Design review of a nanobody against a MarR family regulator

A loop glycine just past the end of a helix marked the binding site on the target, a DNA-binding transcriptional regulator of the MarR family. Having no side chain, it left its backbone open to the nanobody. All structures and changes in binding described here were computed, not measured.

Target sequence: MNTRRETSTNSDRLQALAEFRYVLRRFLHFSEKAAARVGVAPQQHQLLLQVAGRPAGEPATVGYLAERLSLRHHSVVELSDRCVEAGLLVREPDPRDRRAVLLRLTPEGLRMLEELSDDHTRELHELGPQMIEALGRLVR

Starting nanobody, numbered sequentially rather than by an antibody scheme: QVQLVESGGGLVQPRGSLRLSCAASGFTFSDYRMSWYRQAPGKEREMVSTIFISGSGTNYSDSVKGRFTISRDNAKNTVYLHMNSLKPEDTAVYYCNAARGSDSPWGQGTQVTVSS

Predicted starting complex, target first:
């Protein structure tokens, strides 16, 4: 029989990993349903969020967004096409690189993202403490 | 007071066409995003298409893009879904939804059946 301390330590780690995966799955499921309620795909929501939430001074290029979303360049172009067709994004030429474009949220895109962000923040008030606790046990 | 009434569903052969309509009343139609959703037996309700407030901005699920067209007529308080190249997989109850902030009324739905 394993020692009580050793068994408890392994059980605590497995419990923390299980809890983290459970809360993450619930949050992602919530997020997908929230995006659907406002008429966008989950990846469209994520694109808008990365454009709006980029660090100050960081241009919203296709290359930047491809890295943030872990997508190929052409996939970001296709995704942004859908957001432009929905009236949620616009494209602007990059004055410093004529072959590049910059993405910007429209007023409707920003308003919709704010609605989604309110919903997500509300959900995280319920799920976040469990996730923080599990992560605290794992990354100490 | 708030009503969304869908019509135009029915039985259609594969590769056929249908036009759904959703008549709205009891709210300021032009302030709302209008969407079509569908629910097949045993499946969750899924978004099909949305038409947004600003301009004629539209969004489609991957499964219907290129085959379905959403439009709205603010003068008639009506949203439409023109469905072309219908497949048996499109068989579902189609629901109209209007949304502004937390206000999100639904219609009762109209059945679309595409024969196999």
């Amino acid at each position: 029989m394993n020692t009580r301390r050793e068994t408890s330590t392994n059980s605590d780690r497995l419990q923390a990993l299980a809890e983290f995966r459970y809360v993450l799955r619930r949050f992602l499921h919530f997020s997908e349903k929230a995006a659907a309620r406002v008429g966008v795909a989950p990846q469209q929501h994520q694109l808008l969020l990365q454009v709006a939430g980029r660090p100050a001074g960081e241009p919203a290029t296709v290359g930047y967004l491809a890295e943030r979303l872990s997508l190929r360049h052409h996939s970001v172009v296709e995704l942004s096409d859908r957001c432009v067709e929905a009236g949620l994004l616009v494209r602007e030429p990059d004055p410093r690189d004529r072959r590049a474009v910059l993405l910007r949220l429209t007023p409707e895109g920003l308003r919709m993202l704010e609605e989604l962000s309110d919903d997500h923040t509300r959900e995280l008030h319920e799920l976040g403490p469990q996730m923080i606790e599990a992560l605290g046990r794992l990354v100490r | 007071q708030v009503q969304l009434v869908e019509s135009g569903g029915g039985l259609v052969q594969p590769r056929g066409s249908l036009r759904l309509s959703c008549a709205a009343s009891g709210f300021t139609f032009s302030d709302y995003r209008m969407s079509w959703y569908r629910q097949a037996p045993g499946k969750e309700r899924e978004m099909v298409s949305t038409i947004f407030i600003s301009g004629s901005g539209t969004n489609y699920s991957d499964s219907v893009k290129g085959r379905f067209t959403i439009s709205r007529d603010n003068a008639k308080n009506t949203v439409y879904l023109h469905m072309n190249s219908l497949k048996p997989e499109d068989t579902a109850v189609y629901y109209c939804n209007a949304a502004r902030g937390s206000d999100s009324p639904w219609g009762q739905g109209t059945q679309v059946t595409v024969s196999s």

In the starting model, binder Met47, Thr50 and Asn59 met that glycine, Gly39. Binder Phe52 lay against target Ala86, Leu88 and Glu108, while binder Arg33, Asp62 and Lys65 formed salt bridges with target Glu115, Arg82 and Glu85, respectively. Each variant was compared with its parent sequence, the best design up to that point.

1. Threonine 28 to lysine changed a CDR1 residue with no lasting target contact. The variant scored level with the parent sequence and was set aside. Lys28 also stayed clear of the target, so its charge probably had no partner.

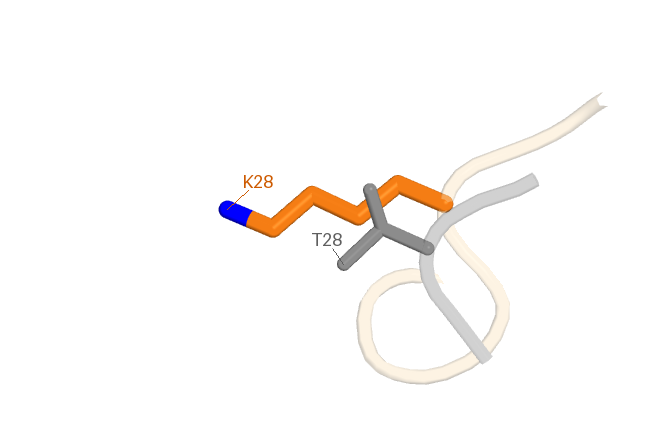
Threonine 28 to lysine, with the old side chain gray and the new one orange; target residues, otherwise blue, are too distant to be drawn. Here and below, any dashes link polar atoms that lie close in one sampled model; a bond that most other predictions lack is treated as absent in the text.

2. Aspartate 103 to tyrosine replaced a CDR3 residue that also lay off the interface. Predicted affinity was essentially unchanged, and the parent sequence stayed. The ring found no stable contact.

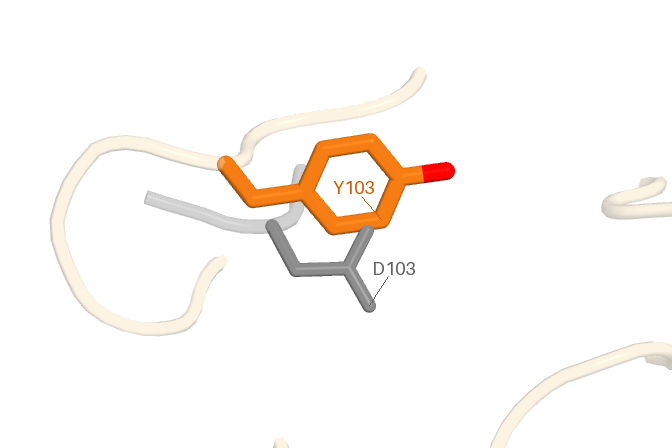
Aspartate 103 to tyrosine, with no target residue near enough to draw.

3. Glycine 57 to glutamate added a side chain where CDR2 grazed target Glu85, Ala86 and Gly87. The variant scored far below the parent sequence and could not be placed reliably on the target. Crowding or repulsion from Glu85 may have been responsible.

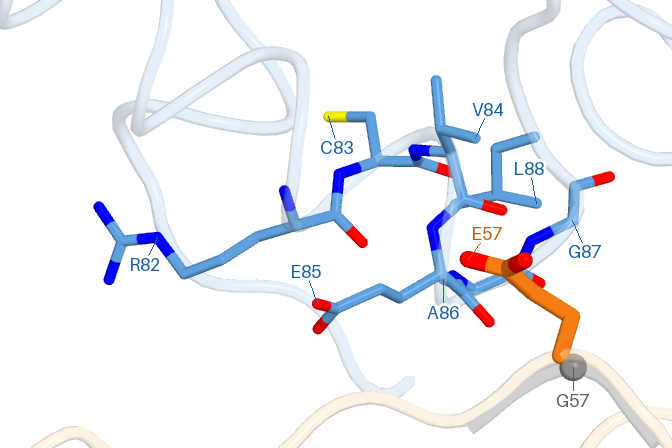
Glycine 57 to glutamate, overlaid on the parent pose near target Glu85, Ala86 and Gly87.

4. Glycine 57 to tyrosine put an uncharged ring at the same spot. Predicted affinity fell sharply, with no dependable binding mode. Charge could not explain both results, which suggested a need for glycine's small size or backbone flexibility.

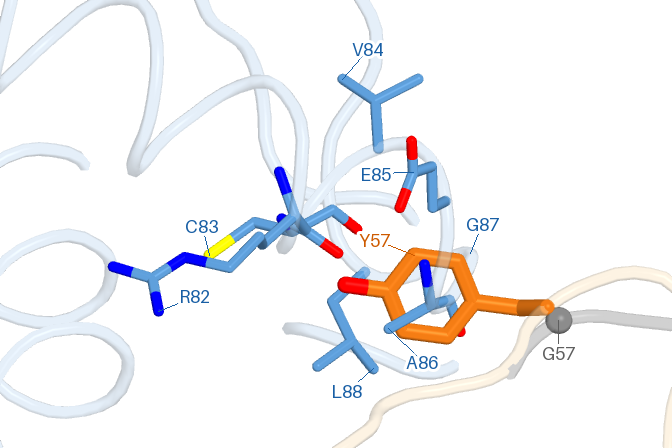
Glycine 57 to tyrosine, overlaid on the parent pose near target Glu85, Ala86 and Gly87.

5. Serine 56 to asparagine altered a CDR2 residue that made no persistent contact. This variant scored above the parent sequence and replaced it. Asn56 did not engage the target either, so the contacts left the gain unexplained.

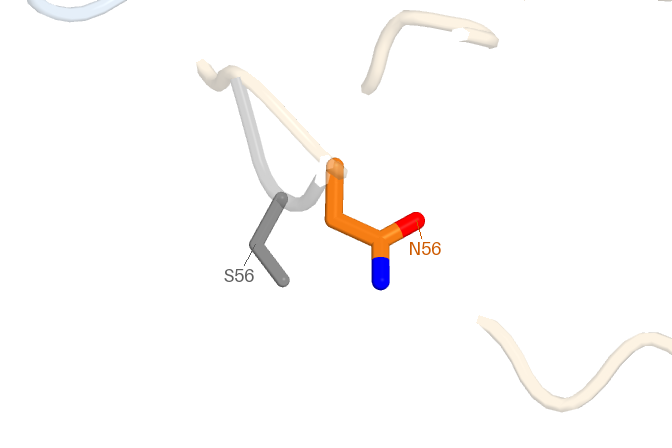
Serine 56 to asparagine, with no target residue near enough to draw.

6. Glycine 55 to asparagine changed the adjacent residue, likewise free of the target. Predicted affinity increased, and the mutation was kept alongside Asn56. No new contact appeared; an effect on loop shape was possible but unproven.

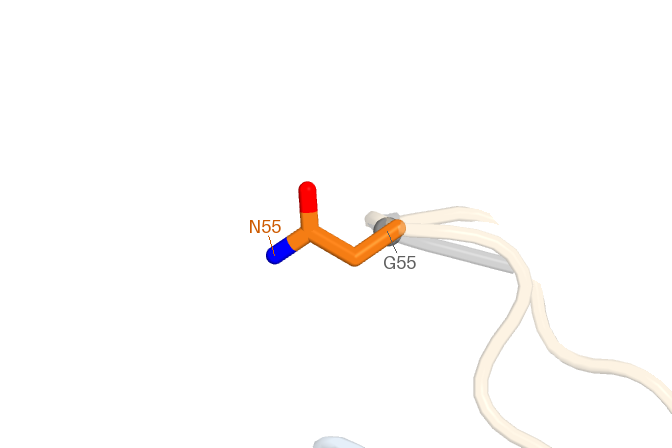
Glycine 55 to asparagine, with no target residue near enough to draw.

7. Asparagine 59 to isoleucine removed a CDR2 amide that hydrogen-bonded to target Gln44 and the Gly39 backbone. A large decrease in predicted affinity followed, and the pose became uncertain. A hydrocarbon side chain can make neither bond, which probably explained the loss.

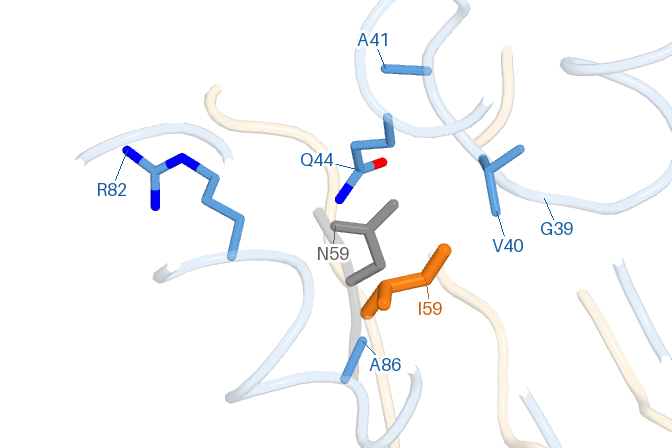
Asparagine 59 to isoleucine, near target Gly39 and Gln44.

8. Glycine 101 to valine enlarged a CDR3 residue that only brushed target Glu115. The variant scored above the parent sequence and was carried forward. Val101 rested against target Glu115, Leu116 and Asp119, and its backbone hydrogen-bonded to Glu115. Binder Arg33 shifted its packing from target Val38 to Met112, while binder Met47 and Ala99 gained contact with target Ala36 and Val38, respectively. Covering more helix surface plausibly outweighed the losses, which included the bond from binder Tyr37 to the target Ala36 backbone.

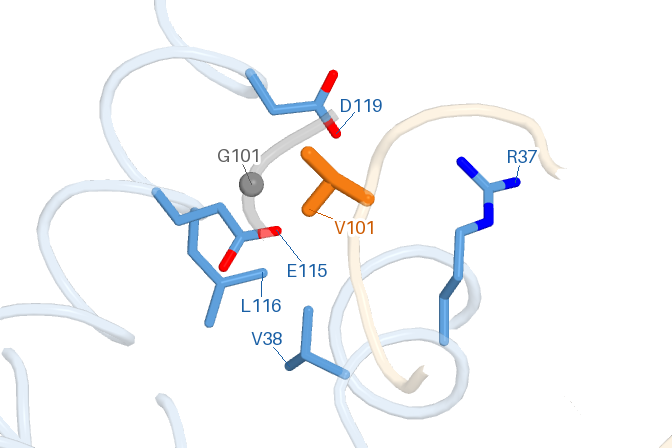
Glycine 101 to valine, with the old binder overlaid on the new pose near target Glu115, Leu116 and Asp119.

9. Arginine 100 to valine changed a CDR3 residue whose backbone hydrogen-bonded to that of target Arg37. Predicted affinity decreased steeply, and no convincing complex emerged. The backbone contact alone did not explain why the side chain mattered.

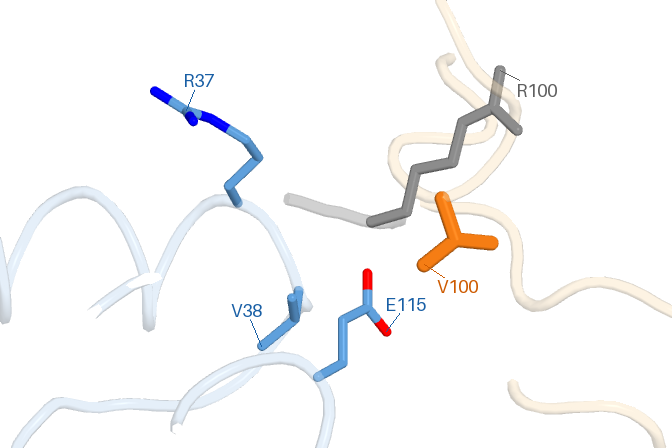
Arginine 100 to valine, overlaid on the parent pose near target Arg37, Val38 and Glu115.

10. Serine 54 to asparagine replaced a CDR2 residue bonded to target Glu108 through both backbone and hydroxyl. The variant roughly matched the parent sequence and was not adopted. Asn54 kept only the backbone bond, and binder Arg33 gained one to the target Val38 backbone. The hydroxyl appeared dispensable.

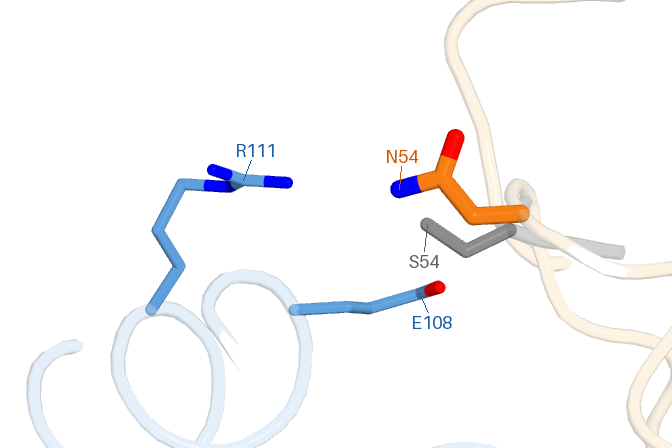
Serine 54 to asparagine, near target Glu108 and Arg111.

11. Serine 35 to tyrosine placed a ring where CDR1 lightly touched target Gly39. It scored far below the parent sequence, without a reliable pose. There was probably too little room for tyrosine against the target loop.

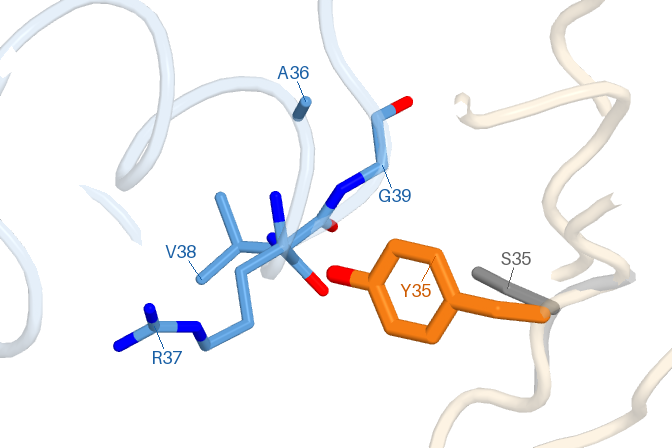
Serine 35 to tyrosine, overlaid on the parent pose near target Ala36 through Gly39.

12. Asparagine 59 to serine shortened the side chain linking target Gly39 and Gln44. Predicted affinity decreased. Ser59 held the Gly39 backbone but lost Gln44, presumably for lack of reach. Binder Lys65 also came close to the like charge of target Arg82.

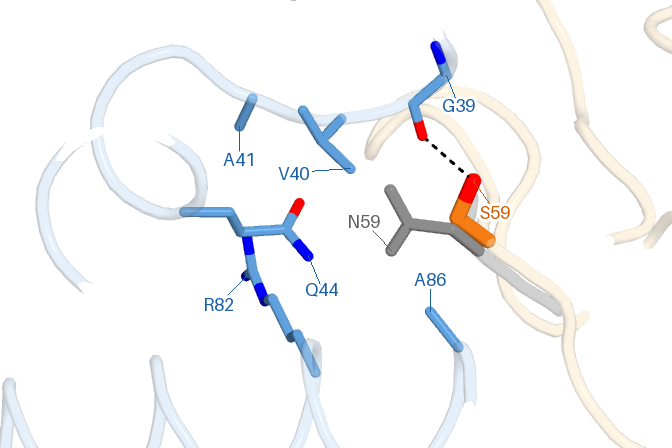
Asparagine 59 to serine, near target Gly39 and Gln44.

13. Arginine 100 to glutamine put a long, neutral side chain on the residue paired with the target Arg37 backbone. The variant scored far below the parent sequence, and its placement was uncertain. Taken with valine, this hinted that arginine's charge or full length mattered, although no side-chain contact showed why.

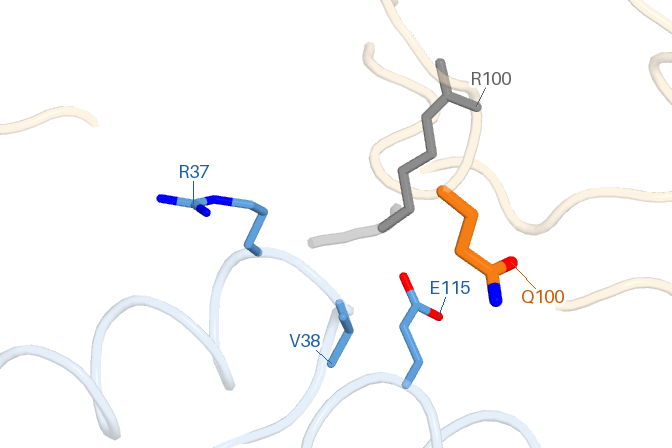
Arginine 100 to glutamine, overlaid on the parent pose near target Arg37, Val38 and Glu115.

14. Arginine 33 to isoleucine replaced the CDR1 residue that lay on target Met112 and formed a salt bridge with Glu115. Predicted affinity dropped heavily, leaving no trustworthy pose. A shorter hydrophobic group apparently could not stand in for the charge pair.

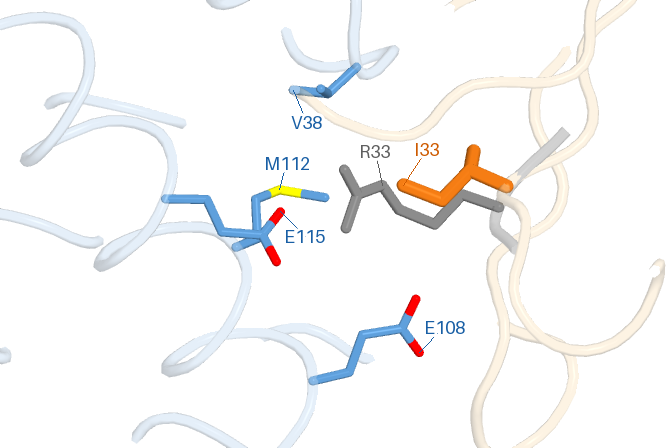
Arginine 33 to isoleucine, near target Met112 and Glu115.

15. Arginine 33 to glutamate reversed the charge facing those same target residues. This too scored far below the parent sequence and gave no settled complex. Glutamate could not replace the salt bridge and was probably repelled by target Glu115 and Glu108.

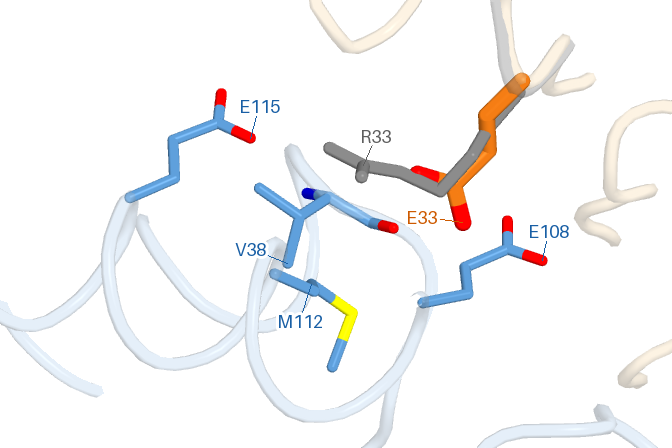
Arginine 33 to glutamate, overlaid on the parent pose near target Glu108, Met112 and Glu115.

16. Asparagine 59 to threonine exchanged the amide bonded to target Gly39 and Gln44 for a branched alcohol. The variant scored below the parent sequence. Thr59 retained the Gly39 bond and leaned on target Ala86 but, like serine, missed Gln44. Binder Lys65 again neared target Arg82, and binder Arg33 left target Met112. Across the substitutions at 59, a hydroxyl seemed to do only part of the amide's job, and a hydrocarbon none of it.

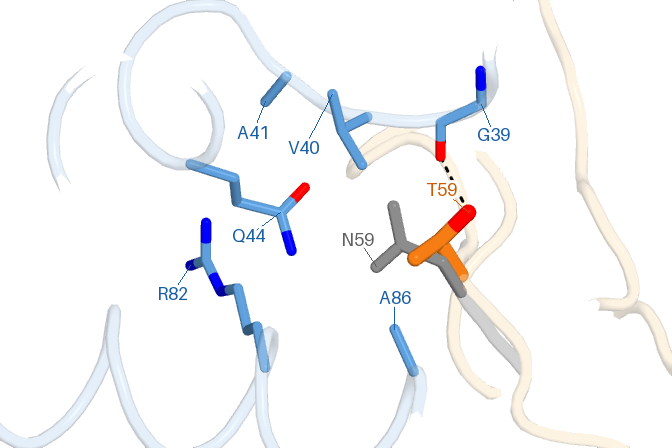
Asparagine 59 to threonine, near target Gly39, Gln44 and Ala86.

17. Serine 54 to threonine added a methyl group beside the hydroxyl bonded to target Glu108. Predicted affinity held about steady, and serine stayed. Thr54 preserved the hydrogen bonds and packed against target Gly87 and Glu108, apparently to little benefit.

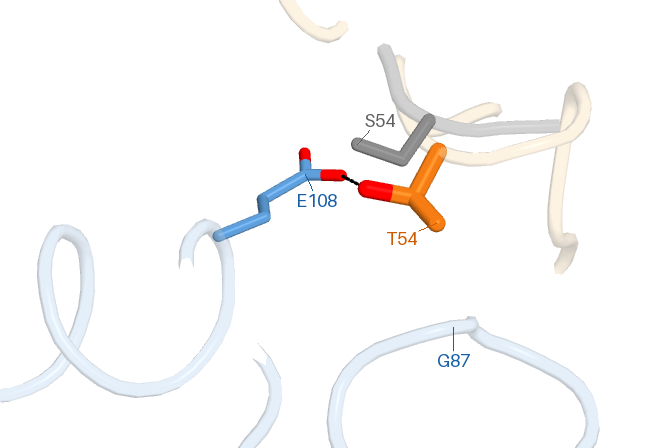
Serine 54 to threonine, near target Gly87 and Glu108.

18. Alanine 99 to valine enlarged a CDR3 residue resting on target Val38. Predicted affinity decreased. Val99 still touched Val38, but the backbone bonds from binder Arg100 to target Arg37 and from binder Val101 to target Glu115 disappeared. The extra bulk probably displaced the loop.

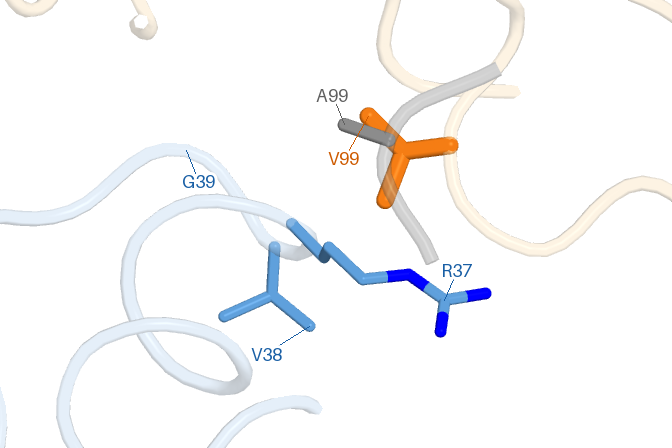
Alanine 99 to valine, near target Arg37, Val38 and Gly39.

The best design was variant 8, combining serine 56 to asparagine, glycine 55 to asparagine and glycine 101 to valine. It scored far above the starting nanobody, with a confidently modelled interface.

Final sequence: QVQLVESGGGLVQPRGSLRLSCAASGFTFSDYRMSWYRQAPGKEREMVSTIFISNNGTNYSDSVKGRFTISRDNAKNTVYLHMNSLKPEDTAVYYCNAARVSDSPWGQGTQVTVSS

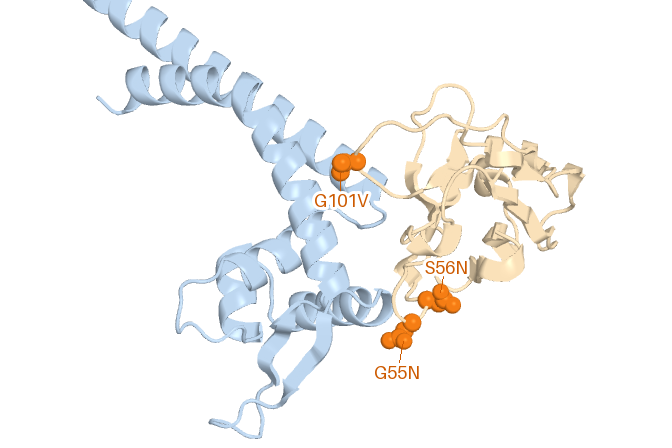
The final complex, with the target pale blue, the binder pale orange and the side chains that differ from the start as orange spheres.

Against this target, the predictions favored arginine at binder position 33 to pair with target Glu115, and asparagine at 59 to span target Gly39 and Gln44. In CDR3 they favored a small alanine at 99, arginine at 100 and valine at 101 against the target helix. Asparagines at 55 and 56 helped without steady contact, while position 54 accepted serine, threonine or asparagine. Binder Phe52, the backbone pairing of Thr58 and the salt bridges of Asp62 and Lys65 also formed part of the interface but were never varied. The changes to avoid were added bulk at 35, 57 or 99, loss of arginine at 33 or 100, and a shorter or nonpolar side chain at 59.